Fitting a minibinder to phosphoribosylglycinamide formyltransferase

A phenylalanine offers its aromatic ring on the surface of the target, phosphoribosylglycinamide formyltransferase from the FCB group of bacteria. Near it lie a strand bearing an arginine, a threonine and a proline, and a loop rich in acidic residues. A helical minibinder of 63 residues is modelled against this site. All structures and binding outcomes here come from computation, and none is measured at the bench.

Target sequence: MRVAVFASGRGSDFLSLVEASEKEDLGWKVVLLLTNNPEAGAIEKAIAHNISYKYLNRRDFEERGDFLRALFSALEEHRIDFIALAGYLRKMPPEVVERFKGRIVNIHPALLPDFGGKGMYGLRVHQAVLDAGSEFSGITVHLVDEEYDRGSIVAQRTVPVLEDDDAETLAKRVLEVEHSLYPEVITQFAKRI

Starting binder: QEEFLSEEEREAWKKYIEQKKERYKKEGKSPDKIKQKIKEIIPLSPEVNKARRDFIEEVLKSL

Folding the sequences together gives this model.
Amino acid sequence: MRVAVFASGRGSDFLSLVEASEKEDLGWKVVLLLTNNPEAGAIEKAIAHNISYKYLNRRDFEERGDFLRALFSALEEHRIDFIALAGYLRKMPPEVVERFKGRIVNIHPALLPDFGGKGMYGLRVHQAVLDAGSEFSGITVHLVDEEYDRGSIVAQRTVPVLEDDDAETLAKRVLEVEHSLYPEVITQFAKRI
Amino acid sequence: QEEFLSEEEREAWKKYIEQKKERYKKEGKSPDKIKQKIKEIIPLSPEVNKARRDFIEEVLKSL
């Protein structure tokens, strides 16, 4: 199964997926990084692991149709079977969602439906969990349909909130579990083929 | 789902349980009451990761 990873930032989840697929034959490989950010730290990780990458941003195209053609051309050129979103901060085009129906997942660093939705990314999620006084946080992997955090839940993992946590310590603990959970979920999709 | 609990996850749950144990001890709770309270807080339903459930039960036995 050929996987494209979409990322806008540092690409720690992207790197964990690449490394997991390099350690053993899980029935899938990361073959493309797609990013909307030319300064994404994920690009350096892709180069270091000989993973093809593509920068595409809607703002660089006068016509939406030209953006979509470039996006589909990149996915077709690399024969992508499956899409994993990993800190991708843009809405998936409905045309891509339809083409890859049931084959797009996202990872979110909270127990959805709580702490999800627009603007809930990065340290903001973990700070919101702490501000609510929650005993637990976690990770949700879900299918992507037309809305960000609204697809069917595929897997969740609970992470404890510790008394002395700040947003950064909680984020690190959650991220370590993300790196374990996301390869497991993608492997389950690969086994269904 | 694969039933696996990482070393980092194990350490996080050990720390959580130890912090709750110390808090309940200061409140004057008995060892058996402490275990009962911790079990009530942590979601140990069948829907949770079996490896996590088994590890938490192991830690609670050693309290």

Residues numbered above 100 are the target's, and all others named here are the binder's. Each step makes one or more replacements in the current lead, the best design so far, and is judged against it.

Step 1 is Y16F+Q19L, in the binder's first helix. Tyr16 hydrogen-bonds to Glu135 and lies against Phe136, Pro160 and Leu162. Gln19 touches Leu162 and Glu163 and hydrogen-bonds to the Glu163 backbone. Would you expect this pair to destabilise the complex?

Prediction: Yes, the complex is likely greatly destabilised, and the starting design stays. No reliable bound arrangement emerges. Both replacements remove polar groups, but this step cannot separate their effects.

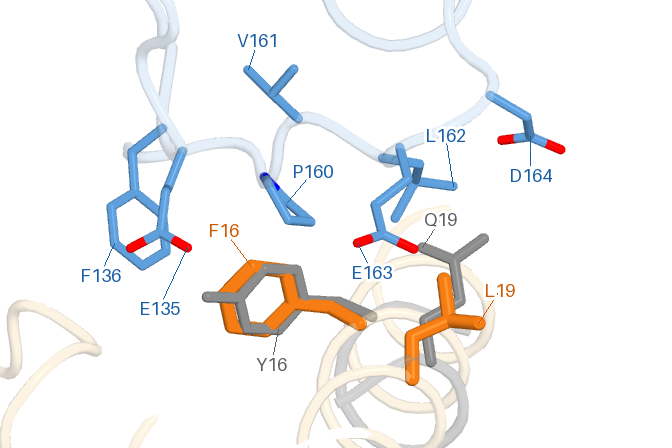
Y16F+Q19L near target Glu135, Phe136 and Pro160 to Asp164, with old side chains gray, new ones orange and target residues blue. These views use one predicted model apiece and draw its polar contacts as dashes; a bond that most other predictions lack is treated as absent in the text.

Step 2 is Q19K, which puts a positive charge in place of the amide that meets Leu162 and the Glu163 backbone. What verdict would you give it?

Prediction: Unfavourable; modelled binding goes down, and Gln19 stays. Lys19 forms a salt bridge with Glu163 but gives up Leu162 and the backbone hydrogen bond, while other contacts shift. An exposed charge pair may be worth less here than a well-placed amide.

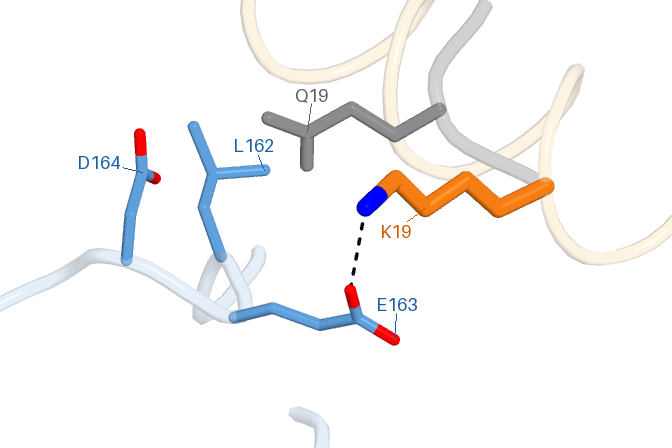
Q19K beside target Leu162, Glu163 and Asp164.

Step 3 is E3T+S45V+V48T, at loop positions with no lasting target contact. Is there any binding benefit?

Prediction: Yes, a predicted benefit, and all three enter the current lead. Thr3 still has no steady partner, while Val45 only grazes Thr158 and Thr48 brushes Arg157. Elsewhere, Lys15 gains a salt bridge with Asp164, Glu2 reaches Arg157 and Trp13 reaches Val159, though some packing is lost, including Tyr16 on Leu162. The new side chains' own contacts hardly explain the gain; the binder may settle differently.

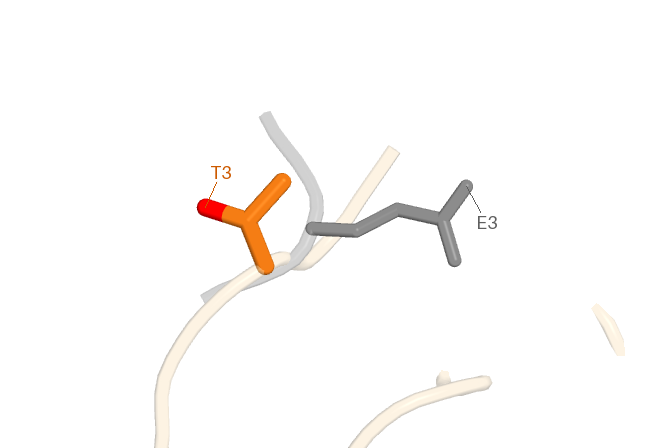
E3T, with no target residue near enough to draw.

Step 4 is W13N+Q19E+N49Q. Trp13 covers Phe136, Thr158, Val159 and Pro160. Gln19 now hydrogen-bonds to Asp164 as well as the Glu163 backbone. Asn49 touches Arg157 and bonds to the backbone of Gln156 and Thr158. What do these replacements do to binding?

Prediction: They are expected to impair it severely and are dropped. The binder finds no convincing placement. Asparagine probably cannot cover the surface under the tryptophan, and Glu19 may be repelled by the acidic loop, though neither effect is isolated.

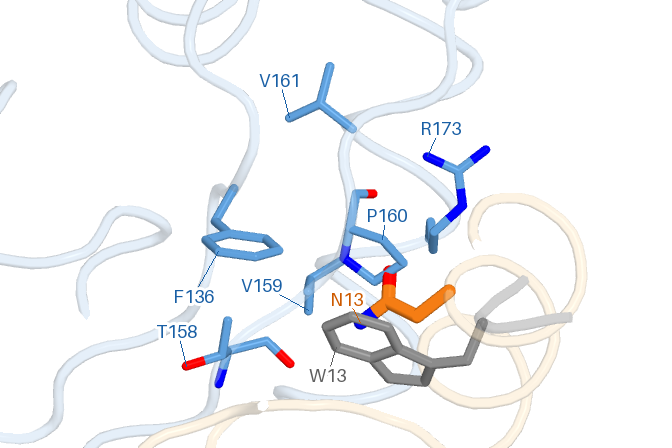
W13N laid onto the earlier design's pose, near target Phe136, Thr158 to Val161 and Arg173.

Step 5 is Y16T+Q19F. Tyr16 bonds to Glu135 and rests on Phe136 and Pro160, while Gln19 bonds to Glu163 and Asp164. Is the pair likely to make the binder stickier?

Prediction: No, likely far less sticky, so the current lead stands. The model gives no trustworthy contacts. Threonine offers much less packing surface than a ring and suits helices poorly, and the Phe19 side chain cannot make glutamine's hydrogen bonds. Either could contribute.

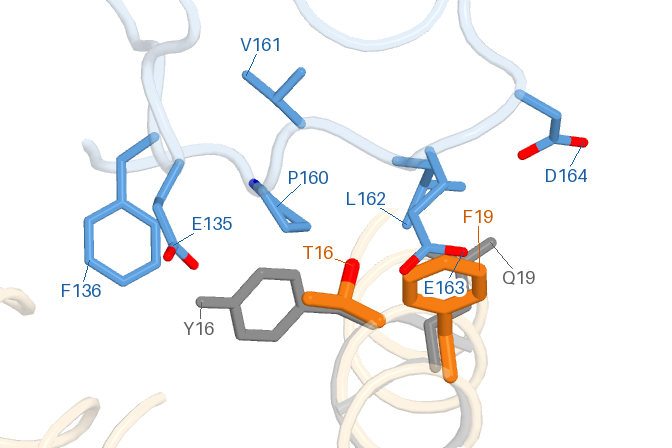
Y16T+Q19F laid onto the earlier design's pose, near target Glu135, Phe136 and Pro160 to Asp164.

Step 6 is R10K+K15E+Y16F. Arg10 has no regular target partner, Lys15 touches Leu162 and pairs with Asp164, and Tyr16 meets Glu135, Phe136 and Pro160. Does this set leave affinity intact?

Prediction: Yes, computed affinity is about the same, and the current lead is kept. Lys10 stays clear of the target. Glu15 keeps Leu162 but loses the salt bridge, and Phe16 packs against Glu135, Phe136, Pro160 and Leu162. The lost polar interactions seem dispensable in this combination, although a gain and a loss could be cancelling.

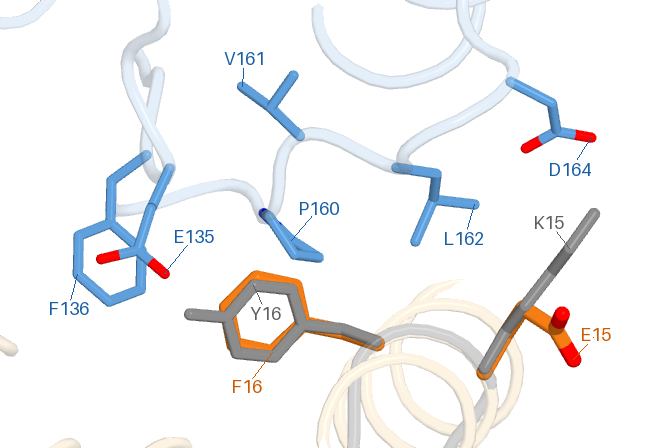
K15E+Y16F near target Glu135, Phe136, Pro160, Leu162 and Asp164.

Step 7 is K15D+L44G. Lys15 contacts Leu162 and Asp164, and Leu44, in the second helix, leans on Phe136. Would you expect the pair to destabilise the complex?

Prediction: Yes, the complex is likely destabilised, and neither is kept. Asp15 still touches Leu162 but cannot pair with Asp164. Gly44 loses Phe136, as does Ile41. Uncovering that ring is a plausible cost, and so is placing a negative charge near the acidic loop.

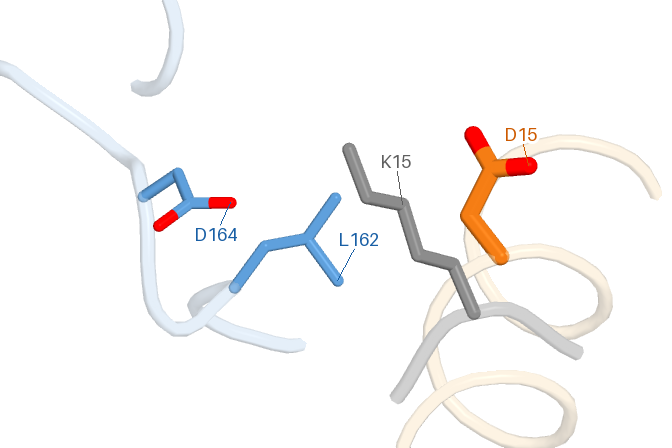
K15D beside target Leu162 and Asp164.

Step 8 is A12W+Y16M+Q19N. Ala12 lightly brushes Pro160, Leu162 and Arg173, Tyr16 rests on Phe136 and Pro160, and Gln19 bonds to the acidic loop. What is your verdict on this set?

Prediction: Strongly unfavourable; expected binding falls far, and the set is discarded. With no dependable model of the complex, the causes are conjecture: tryptophan may crowd position 12, methionine lacks a flat ring, and asparagine may fall short of glutamine's partners.

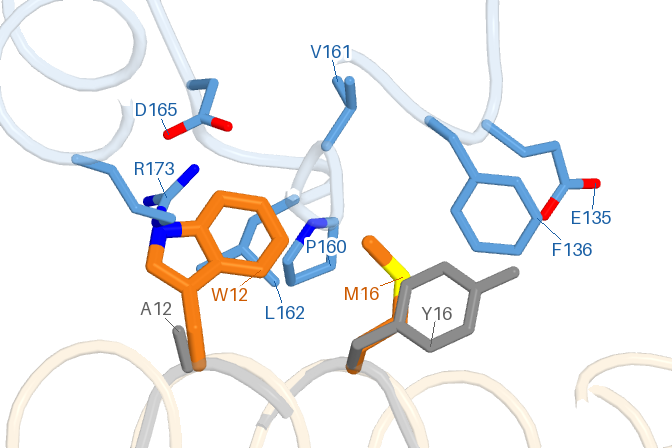
A12W+Y16M laid onto the earlier design's pose, near target Phe136, Pro160, Leu162 and Arg173.

Step 9 is Y16F+K29Y+R52Q. Tyr16 bonds to Glu135 beside Phe136 and Pro160, and Lys29 has no stable target contact. Arg52, in the third helix, bonds to the Thr158 backbone and lies against the similarly charged Arg157. Does binding benefit?

Prediction: No benefit and no harm are predicted, so the current lead remains. Phe16 again trades its hydrogen bond for packing that includes Leu162, and Tyr29 finds no partner. Gln52 keeps the Thr158 backbone bond, and Glu9 pairs with Arg157 as Glu2 leaves it. Relieving the charge repulsion brings no net gain in this company.

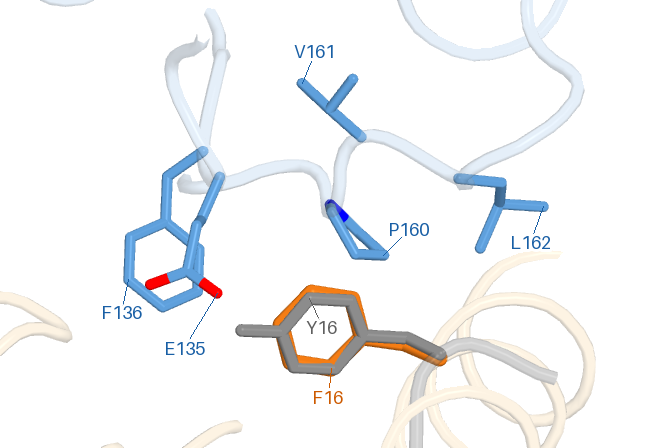
Y16F near target Glu135, Phe136 and Pro160 to Leu162.

Step 10 is E9L+Q19L+L44A. Glu9 rests on Val177, Gln19 bonds to Glu163 and Asp164, and Leu44 touches Phe136. Is the binder likely to become stickier?

Prediction: No, likely much less sticky, and nothing is carried forward. The binding geometry is unresolved. Leucine might suit Val177, but any such gain is presumably outweighed by losing the amide at 19, shortening the side chain at 44, or both.

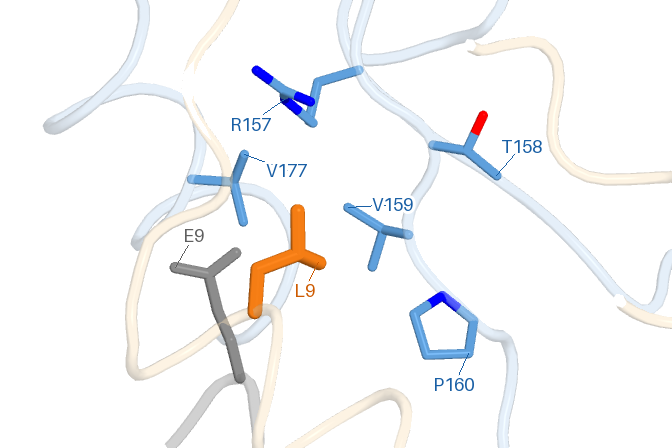
E9L near target Arg157 to Pro160 and Val177.

Step 11 is A12L+W13N+N49Q. Ala12 skims Pro160, Leu162 and Arg173, Trp13 spans Phe136 and Thr158 to Pro160, and Asn49 bonds to the Gln156 and Thr158 backbone. Is affinity left intact?

Prediction: No, predicted affinity drops steeply, and the current lead holds. No clear binding mode appears. This set shares W13N+N49Q with step 4 but spares Gln19, so keeping that glutamine is not enough. The missing tryptophan ring is a likely, though unproven, cause.

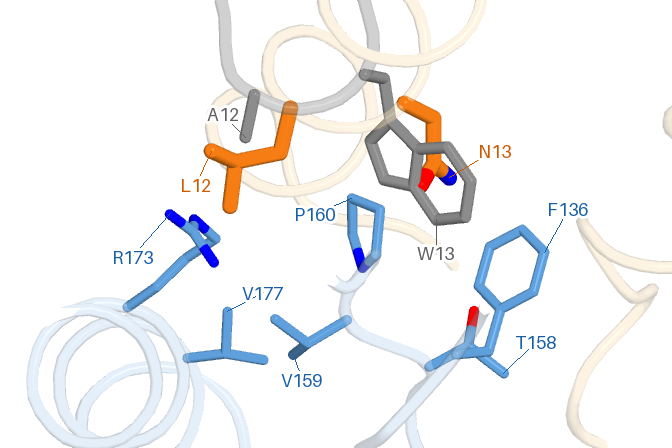
A12L+W13N near target Phe136, Thr158 to Pro160, Arg173 and Val177.

Step 12 is Y16V+N49W. Tyr16 contacts Glu135, Phe136 and Pro160, and Asn49 lies along Gln156 to Thr158. Does the binder keep its affinity?

Prediction: No, computed affinity falls sharply, and both are rejected. The model cannot place the binder with confidence. Valine, like threonine, is short and branched and may underfill the space left by the ring. Tryptophan at 49 may be too bulky to follow the strand.

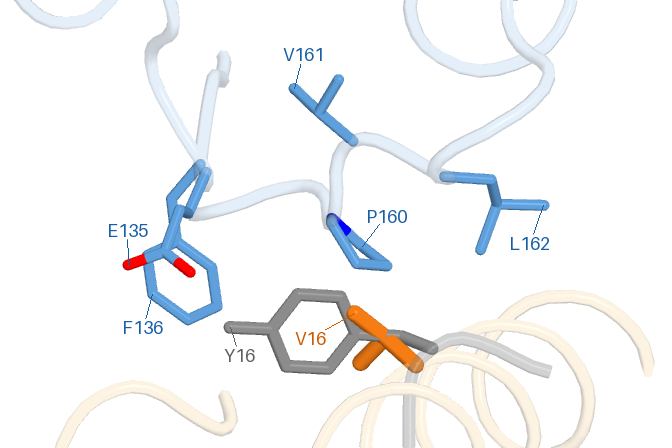
Y16V near target Glu135, Phe136 and Pro160 to Leu162.

Step 13 is E2Y+Q19L+N49D. Glu2 forms a salt bridge with Arg157, Gln19 engages Leu162 to Asp164, and Asn49 bonds to the Gln156 and Thr158 backbone. Would you expect a less stable complex?

Prediction: Yes, likely far less stable, and the current lead is unchanged. Tyr2 moves to Glu184, and Leu19 loses steady contact with the target. Asp49 keeps Arg157 and Thr158 but lets go of Gln156. Release of the acidic loop fits the other results at position 19, though the companion replacements may share the cost.

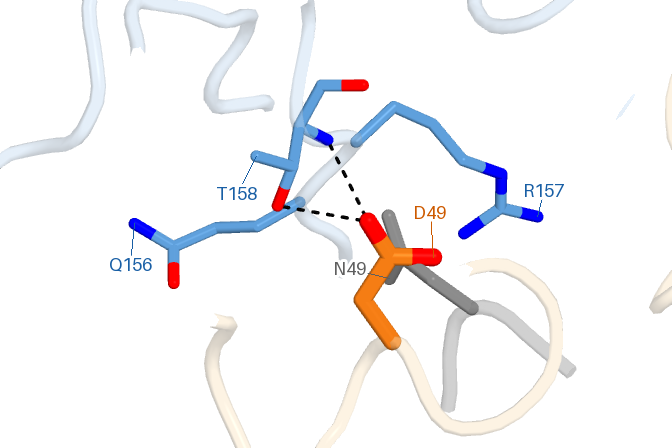
N49D beside target Gln156, Arg157 and Thr158.

Step 14 is W13N+K20Q. Trp13 lies across Phe136 and Thr158 to Pro160, and Lys20 forms a salt bridge with Glu135. How would you judge this pair?

Prediction: Very unfavourable; modelled binding goes far down, and the pair is set aside. No credible complex results. Every variant containing W13N fares this way, which suggests that the broad indole ring is an anchor, although the loss of Lys20's charge may also count.

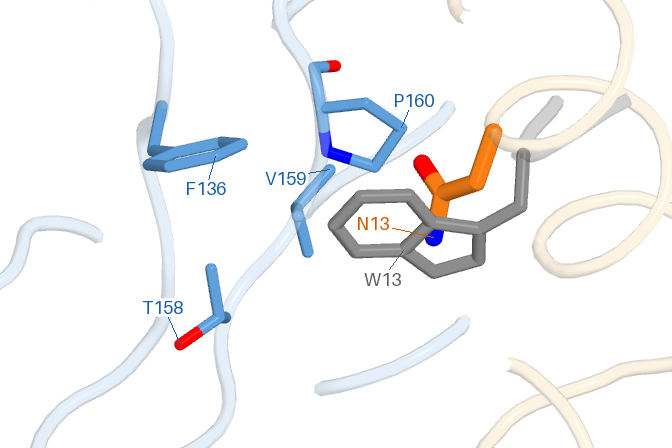
W13N laid onto the earlier design's pose, near target Phe136 and Thr158 to Pro160.

Step 15 is Y16F alone. Tyr16 packs against Phe136 and Pro160 and hydrogen-bonds to Glu135. Is there any binding benefit from removing its hydroxyl?

Prediction: Yes, a predicted benefit, and Phe16 joins the current lead. It keeps Phe136 and Pro160 and adds Leu162. Val45 and Pro46 reach Phe136, and Pro46 also meets Leu111, while Glu2, Gln19 and Ile41 lose some packing. A purely nonpolar ring may seat better once untethered from Glu135. The flat results of steps 6 and 9 now suggest that the other replacements there offset this gain.

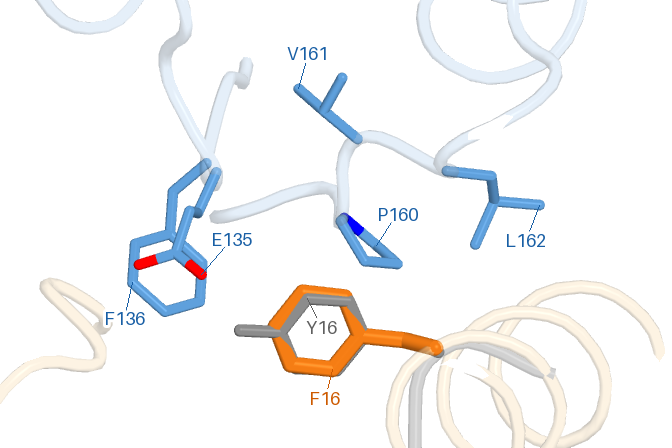
Y16F beside target Glu135, Phe136, Pro160, Val161 and Leu162.

Step 16 is I41L+P46I. Ile41 only just reaches Phe136, and Pro46 sits against Leu111, Phe136 and Thr158. What does this pair do to binding?

Prediction: It is expected to enhance binding, and both are kept. Leu41 packs against Phe136, as does Leu44 once more. Ile46 touches Gln156, and its backbone hydrogen-bonds to Thr158, including a backbone-to-backbone bond, while Glu47 gives up its bonds to that residue. Proline has no backbone NH, so replacing it may help the loop pair with the target strand. Neither replacement is tested alone.

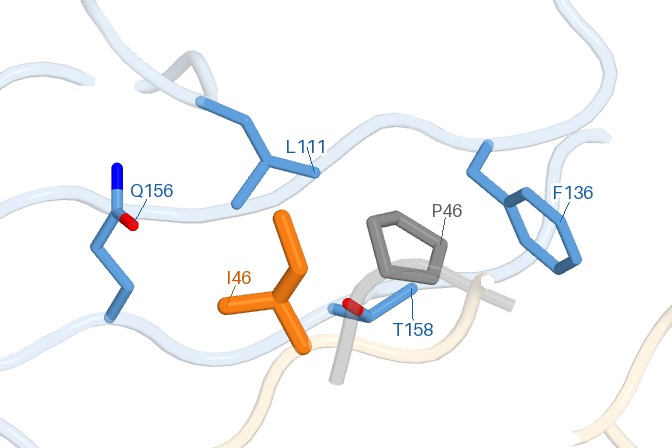
P46I near target Leu111, Phe136, Gln156 and Thr158.

The best design overall carries E3T+Y16F+I41L+S45V+P46I+V48T. It is predicted to bind far better than the start, through a confidently modelled interface.

Final binder: QETFLSEEEREAWKKFIEQKKERYKKEGKSPDKIKQKIKELIPLVIETNKARRDFIEEVLKSL

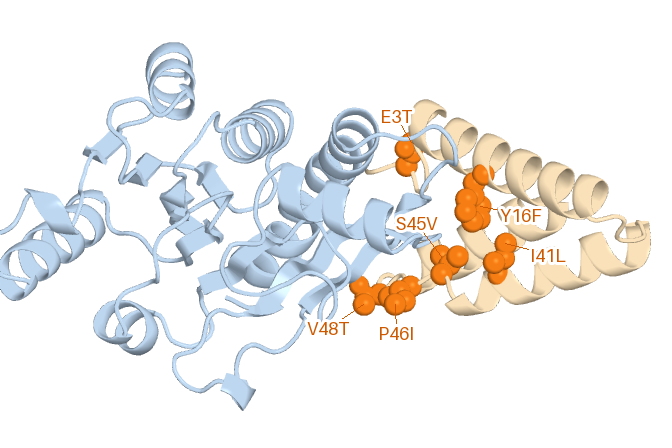
The final complex, with the target pale blue, the binder pale orange and side chains that differ from the start as orange spheres.

The predictions favour a nonpolar cover over target Phe136 and Pro160. Binder Trp13 and Phe16 supply the rings, with phenylalanine preferred to tyrosine at 16, and Leu41, Leu44 and Val45 add aliphatic packing on Phe136. At the rim, they favour glutamine at 19, bonding to the Glu163 backbone and Asp164. Positive side chains accompany it in the final model: Lys15 with Asp164, Lys20 with Glu135 and Arg23 with Glu163.

They also favour a loop that can pair with the target strand, as the backbones of Ile46 and Thr48 do with Thr158 and Gln156. Asn49, which ends up bonded to Glu184, is best left alone on this evidence. The changes to avoid, judged mostly from combined replacements, are removing the ring at 13 or 16, replacing Gln19, shrinking Leu44 and, less certainly, enlarging Ala12 or making position 15 acidic.